The target is a GreA/GreB family elongation factor from Gammaproteobacteria.

Target sequence: MLSSSNSLINNSVFVSEQGFAALQEQLNTTQARYLDVCEQRRIAHELSGDGWHDNPEFNRQQQMEAFLNGEVKRLLQNLDKAKIFTIQEHARPTDKVWLGSVVEVEVTDCVTGNSHNETWEIVGHGESNAELKKLAYDVPLARAILTLQADDCSDEFMLRGQEVFITVLNLYSSRQQAGLGE

Starting binder sequence: SPSAAEISAMTDEEVVRYVEELLELARSGEMEEPRAKASLIRLHPQRGRRGRSSPEVLARIEAAIEAL

Backbone model:
Amino acid sequence: MLSSSNSLINNSVFVSEQGFAALQEQLNTTQARYLDVCEQRRIAHELSGDGWHDNPEFNRQQQMEAFLNGEVKRLLQNLDKAKIFTIQEHARPTDKVWLGSVVEVEVTDCVTGNSHNETWEIVGHGESNAELKKLAYDVPLARAILTLQADDCSDEFMLRGQEVFITVLNLYSSRQQAGLGE
Amino acid sequence: SPSAAEISAMTDEEVVRYVEELLELARSGEMEEPRAKASLIRLHPQRGRRGRSSPEVLARIEAAIEAL
């Protein structure tokens, strides 16, 4: 049985309200950079004539324009697919690893058998923050455990150059219950 | 290696066969012992904490882990 939850995750970009605002600001900033670079290229082209000289600085700026245009398109697609989710701090999901879960995991190295524990809050696209123990739902570790219940193991996968599997140890109803703070 | 979904779908007979295969690979040297042990460690919670396997099969997995 294919998990339809995984299909829905792949077809949408889940964010918090703050994450959605951050995507909009990133788009605005990237669009402004794009337009500024385009204007700088236009001015440089007027000063140098119609480009009958191979000018490395013009080529570098043209590559920057293409990159920024691609970034604008990516951000527009993400915003078009965006779905906002909200979390009640003391009622986080505990039936399975999902958006807003606070999960303690054991990471086991498949080759050595060595393991260590990690605790993460599952957050929206682009909202990872390792200092605050926030892990976006679409990064490799989170993807491996999404939809798993306590005591489930993930498939084996490559994580930072090591073949590992993840065991879900605990799902907490709040960050405080997990000892993470606010 | 079987996926978590494949492990969940195994019968107890298939689990025992998989355990025996891992032990044989480790004994023959075709698989390093720590790797075989990690595979058994991954197998155990998928079979045990959800009641998917009998106590006898769970004990067999546990014994295999201890043997390696």
């Amino acid at each position: 049985m294919l998990s339809s939850s995984n299909s829905l995750i792949n077809n949408s970009v889940f964010v918090s309200e703050q994450g959605f605002a951050a995507l909009q600001e990133q788009l605005n900033t990237t669009q402004a950079r794009y337009l500024d670079v385009c204007e700088q290229r236009r001015i440089a082209h007027e000063l140098s004539g119609d480009g009958w000289h191979d000018n490395p600085e013009f080529n570098r700026q043209q590559q920057m324009e293409a990159f920024l245009n691609g970034e604008v398109k990516r951000l527009l697609q993400n915003l078009d697919k965006a779905k906002i989710f909200t979390i009640q701090e003391h009622a986080r999901p505990t039936d399975k690893v999902w958006l807003g879960s606070v999960v303690e995991v054991e990471v086991t190295d498949c080759v050595t058998g060595n393991s260590h524990n990690e605790t993460w809050e599952i957050v929206g696209h682009g909202e990872s923050n390792a200092e605050l123990k926030k892990l976006a739902y679409d990064v490799p570790l989170a993807r491996a455990i999404l939809t798993l219940q306590a005591d489930d193991c993930s498939d084996e996968f490559m994580l930072r150059g090591q073949e590992v599997f993840i065991t879900v140890l605990n799902l907490y109803s709040s960050r405080q219950q997990a000892g993470l703070g606010e | 290696s079987p996926s978590a979904a494949e492990i969940s779908a195994m019968t107890d007979e298939e689990v025992v066969r998989y355990v025996e295969e891992l032990l044989e690979l480790a004994r023959s040297g075709e698989m390093e012992e720590p790797r075989a042990k990690a595979s058994l460690i991954r197998l155990h919670p998928q079979r045990g904490r959800r009641g998917r396997s009998s106590p006898e099969v769970l004990a067999r997995i546990e014994a295999a882990i201890e043997a390696l």

All structures and outcomes here are computed predictions, and none rests on a measured affinity.

Step 1 makes R35K+R49L in the starting binder, and the predicted effect is negative. Arg35, on the binder's third helix, forms a salt bridge with the target's Glu163, while Arg49, in the following loop, forms one with Asp151. Lysine keeps the charge with less reach, and leucine drops it. The variant has no reliable bound pose, and either substitution could be responsible.

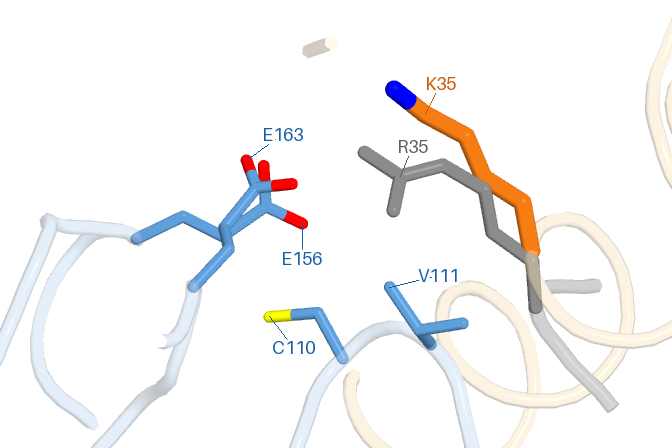
R35K near the target's Glu156 and Glu163, with the old side chain in gray, the new one in orange and target residues in blue. Here and below, any dashes link polar atoms that lie close in one sampled model; the discussion ignores those that don't recur across predictions.

Step 2, A4D+R42Q, also underperforms the starting design in silico. Ala4, in the binder's first helix, makes a backbone hydrogen bond to the target's Asp155. Arg42, in the third helix, lies against the target's Cys153, Glu156 and Phe165, hydrogen-bonds to the Ser154 backbone and forms a salt bridge with Glu156. Adding a negative charge and removing a positive one plausibly suits this acidic patch poorly, and no convincing complex emerges.

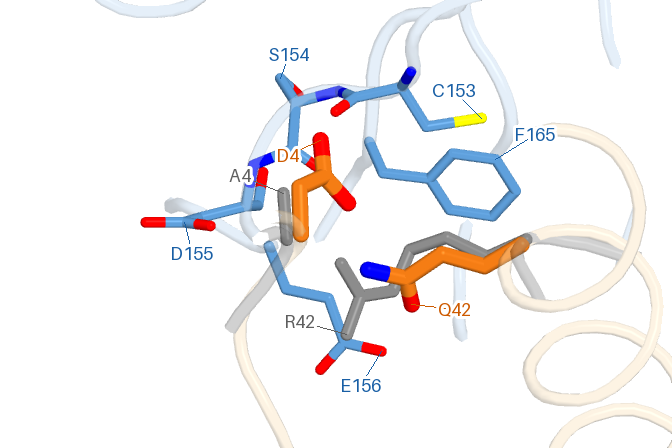
A4D+R42Q laid onto the earlier design's pose, beside target residues Cys153 to Glu156 and Phe165.

Step 3 tries R42I alone, which is expected to reduce affinity. Isoleucine is hydrophobic enough for the target's Phe165, but its short, branched side chain cannot supply arginine's hydrogen bond or salt bridge. Its binding pose is uncertain.

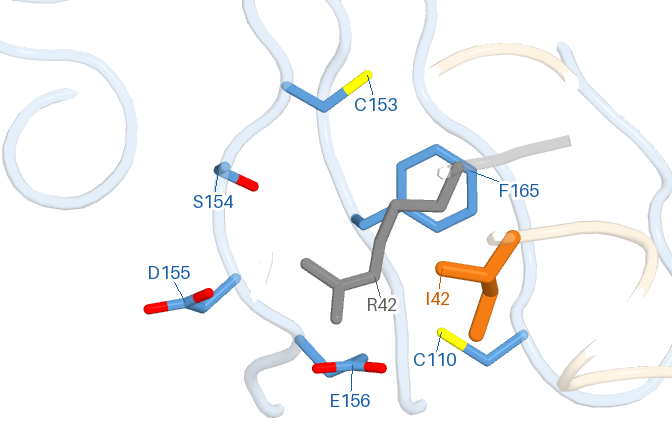
R42I with the target's Cys153, Ser154, Glu156 and Phe165.

In step 4, R42Y is predicted to bind more weakly than the starting design. Tyrosine offers a ring for packing and a hydroxyl for hydrogen bonding, but no charge for the target's Glu156. Again, no dependable pose is found.

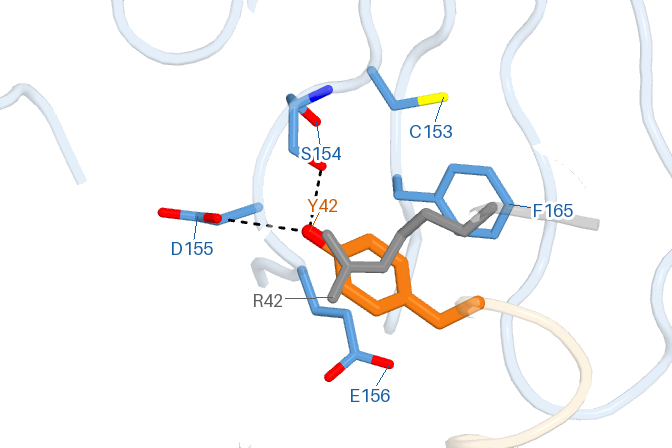
R42Y beside target residues Cys153 to Glu156 and Phe165.

Step 5, R35F+S39I, is predicted to be deleterious. Both sit in the binder's third helix, where Arg35 pairs with the target's Glu163 and Ser39 only grazes Glu156. Hydrophobic groups may be poor neighbors for these carboxylates, though without a trustworthy pose or separate tests the cause stays open. The starting design remains the best so far.

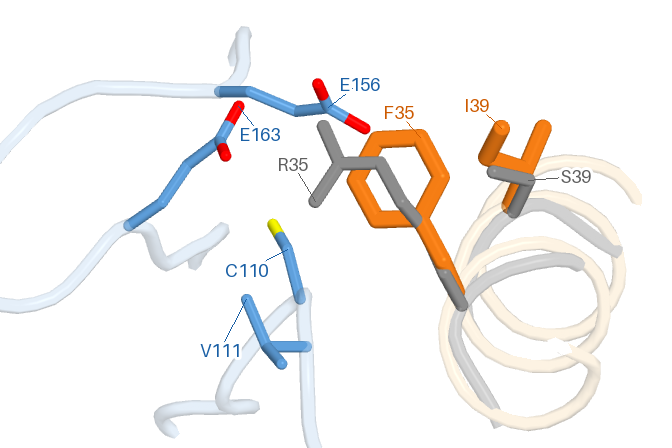
R35F+S39I laid onto the earlier design's pose, near the target's Glu156 and Glu163.

Step 6 introduces R49N, which is predicted to bind much more tightly. The binder's loop gives up its salt bridge with the target's Asp151, but Asn49 still rests against that residue and now hydrogen-bonds to its backbone. A short amide may hold the two loops together more precisely than a long, flexible arginine. This becomes the best design so far.

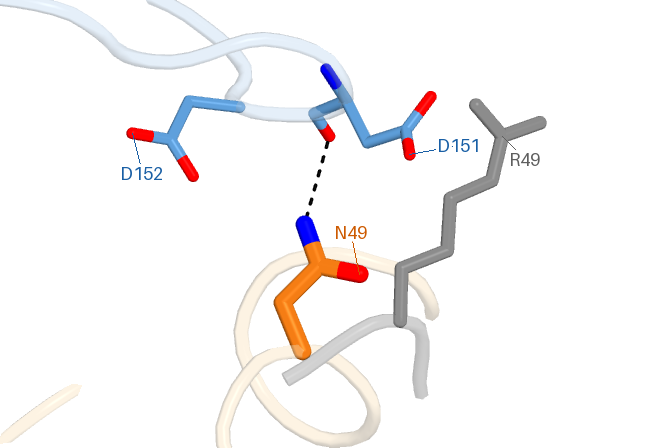
R49N next to the target's Asp151 and Asp152.

Step 7 adds R42A to that design, and the predicted effect is strongly negative. A methyl group has neither the length to cover the target's Cys153 and Phe165 nor the polar tip to engage Ser154 and Glu156. Even with Asn49 present, the binder has no well-defined pose.

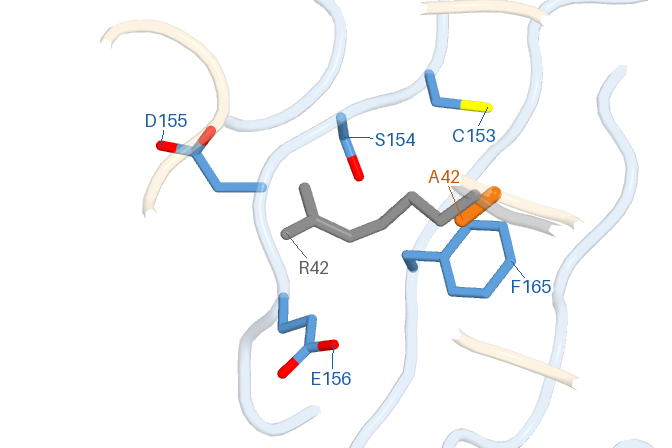
R42A laid onto the earlier design's pose, with the target's Cys153, Ser154, Glu156 and Phe165.

With A4Q+P45V, step 8 outperforms the best design so far in silico. The binder's Gln4 keeps the backbone hydrogen bond to the target's Asp155 and is long enough to pack on Cys153. In the third helix, Pro45 lay against Cys153, whereas Val45 only brushes Asp151, Cys153 and Thr167. Elsewhere, the binder's Arg50 gains packing on Gln149, and Arg42 loses its salt bridge with Glu156. Glutamine's added contact or the removal of a helical proline could explain the gain, and both substitutions are carried forward.

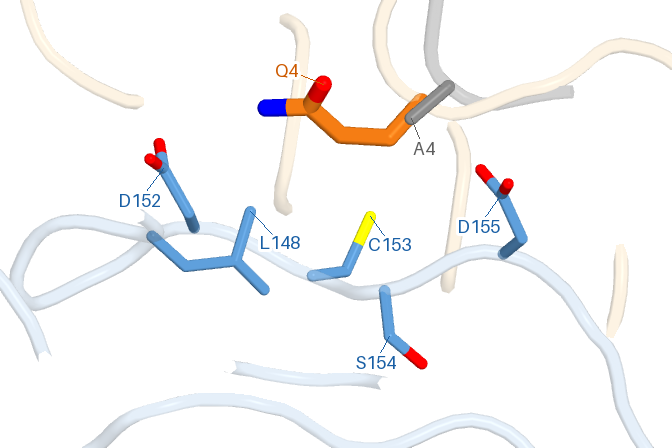
A4Q near the target's Leu148, Cys153 and Asp155.

Step 9, I41K, is expected to enhance affinity. Neither isoleucine nor lysine at this third-helix position keeps steady contact with the target, so direct contacts do not explain the result. The binder's Arg42 regains its salt bridge with Glu156, while Arg50 loses a hydrogen bond to Gln149. Extra positive charge may help at a distance against an acidic surface. Lys41 joins the best design so far.

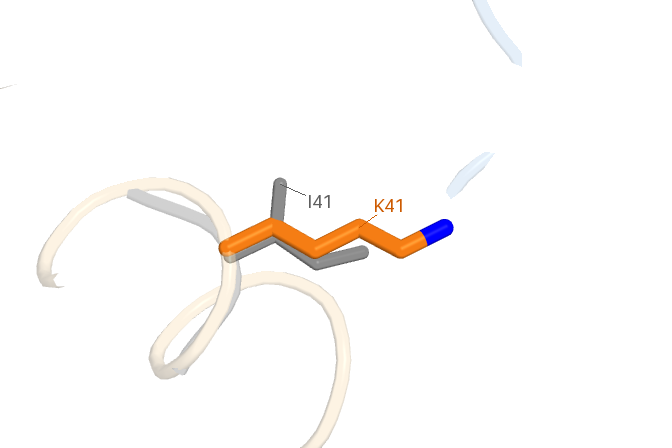
I41K, with no target residue close enough to be drawn.

In step 10, R42Y+Q46K is predicted to bind far more weakly. In the best design so far, Arg42 forms salt bridges with both Asp155 and Glu156 of the target. Gln46, a helical turn away, hydrogen-bonds to Asp152 and the Cys153 backbone and packs on Cys153. The variant yields no credible pose, so the added lysine evidently does not make up for the lost arginine.

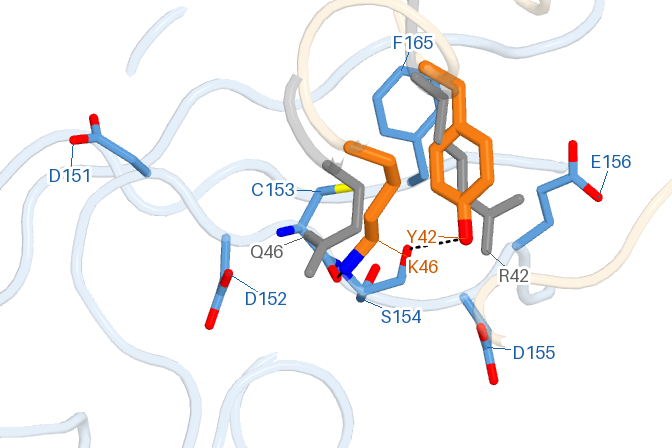
R42Y+Q46K with target residues Asp151 to Glu156 and Phe165.

Step 11 tests Q4M, which is predicted to be deleterious. The binder's Met4 retains the backbone hydrogen bond to the target's Asp155 but packs on Leu148 instead of Cys153. Val45 settles onto Cys153 and Arg50 recovers its hydrogen bond to Gln149, while Arg42 loses its salt bridge with Glu156. The new hydrophobic contact apparently does not offset the losses, and Gln4 stays.

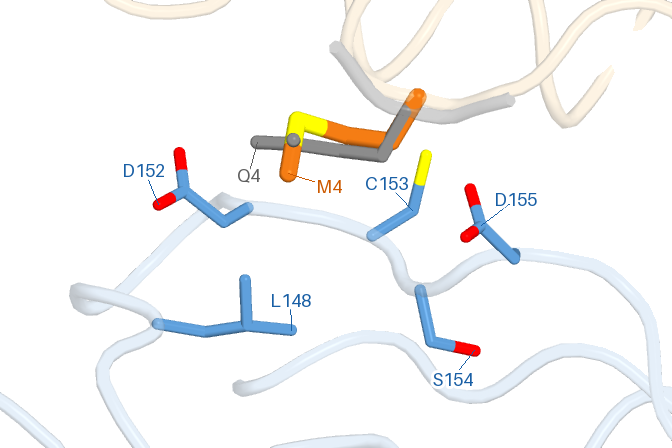
Q4M beside the target's Leu148, Cys153 and Asp155.

Step 12, P34D+V45P, underperforms by a wide margin in silico. In the binder's third helix, Asp34 packs on the target's Thr112 as proline did, and the restored Pro45 makes only glancing contacts, much like valine. Gln4 loses its packing on Cys153, while Arg50 gains a hydrogen bond to Gln149. These modest shifts hardly explain so large a drop. Added negative charge or a proline back inside the helix might, but the two cannot be separated.

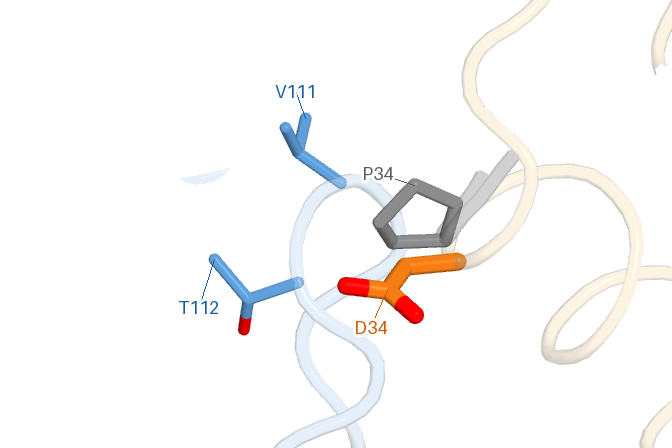
P34D near the target's Val111 and Thr112.

Step 13 applies R42Y alone to the best design so far, and it is expected to reduce affinity sharply. Tyrosine cannot replace the salt bridges to the target's Asp155 and Glu156, and the pose is once more unreliable. This substitution is therefore enough to account for step 10, leaving the effect of Q46K unknown.

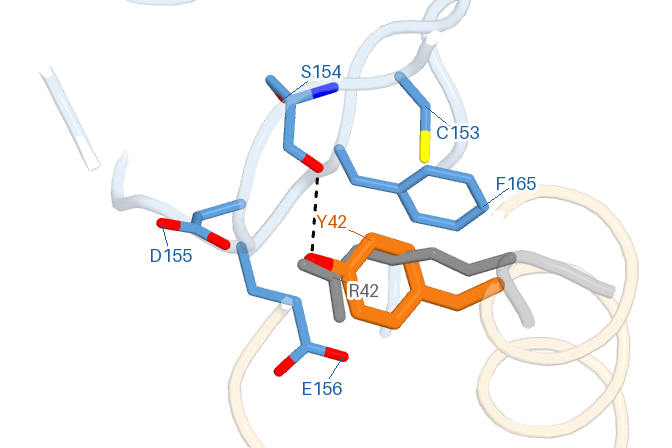
R42Y with the target's Cys153, Asp155, Glu156 and Phe165.

For step 14, R42H, the predicted effect is strongly negative. The binder's His42 preserves the packing on the target's Cys153 and Phe165 and the hydrogen bond to the Ser154 backbone. Shorter and mostly uncharged, it loses both the packing and the salt bridges with Asp155 and Glu156. Val45 also replaces Gln4 against Cys153. With so much else intact, arginine's charge and reach look like the missing ingredients.

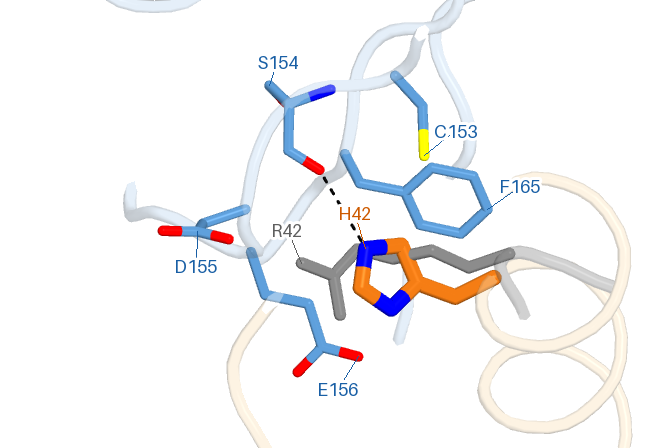
R42H among target residues Cys153 to Glu156 and Phe165.

Step 15 makes P34E+R50Q, which is predicted to bind much more weakly. The binder's Glu34 only skims the target's Cys110, Val111 and Thr112, losing proline's packing on Thr112. In the loop, Gln50 hydrogen-bonds to Gln149 but gives up arginine's packing there and its salt bridge with Asp152. The binder's Arg52 takes over that bridge, while Asn49 loses its hydrogen bond to the Asp151 backbone. Both substitutions make the binder more negative, and either may have unsettled the interface.

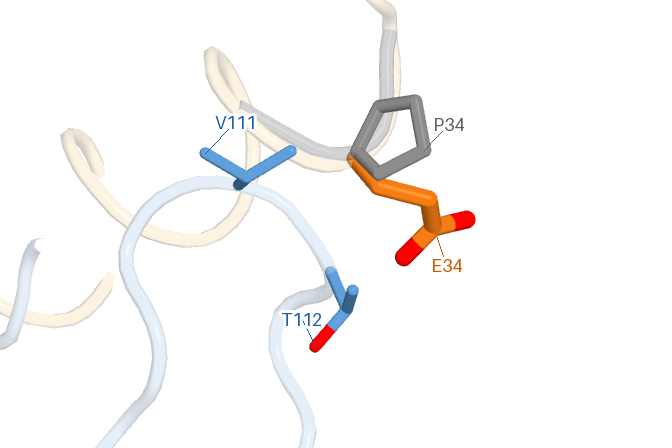
P34E beside the target's Val111 and Thr112.

The best design overall comes from step 9 and carries A4Q+I41K+P45V+R49N. It has a confidently modelled interface and is predicted to bind much more tightly than the starting design.

Final binder sequence: SPSQAEISAMTDEEVVRYVEELLELARSGEMEEPRAKASLKRLHVQRGNRGRSSPEVLARIEAAIEAL

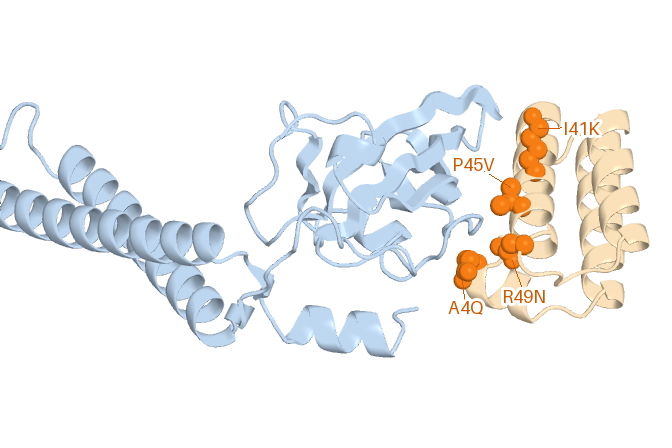
The final complex, with the target in pale blue, the binder in pale orange and the side chains that differ from the start as orange spheres.

The predictions favor a binder that meets the target's acidic stretch from Asp151 to Glu156 with well-placed positive charges and hydrogen bonds to its backbone. Arg42 is the clearest requirement, combining packing on Cys153 and Phe165, a hydrogen bond to Ser154 and salt bridges with Asp155 and Glu156. At binder position 49, a short amide is preferred to arginine, with Asn49 bonding to the Asp151 backbone and to Asp152. At position 4, glutamine against Cys153 is preferred to methionine, and lysine is favored over isoleucine at 41 despite making no steady contact.

The binder's Arg35 pairs with Glu156 and Glu163, Arg50 with Asp152, and Gln46 hydrogen-bonds to Asp152 and Cys153, while Pro34 and Ala38 provide compact packing on Thr112 and Cys110. None of these was changed alone, so the case for keeping them, like that for Val45, is less direct. The predictions argue most firmly against uncharged replacements for Arg42, and more tentatively against adding acidic residues at positions 4 and 34 or putting hydrophobic ones beside the target's carboxylates.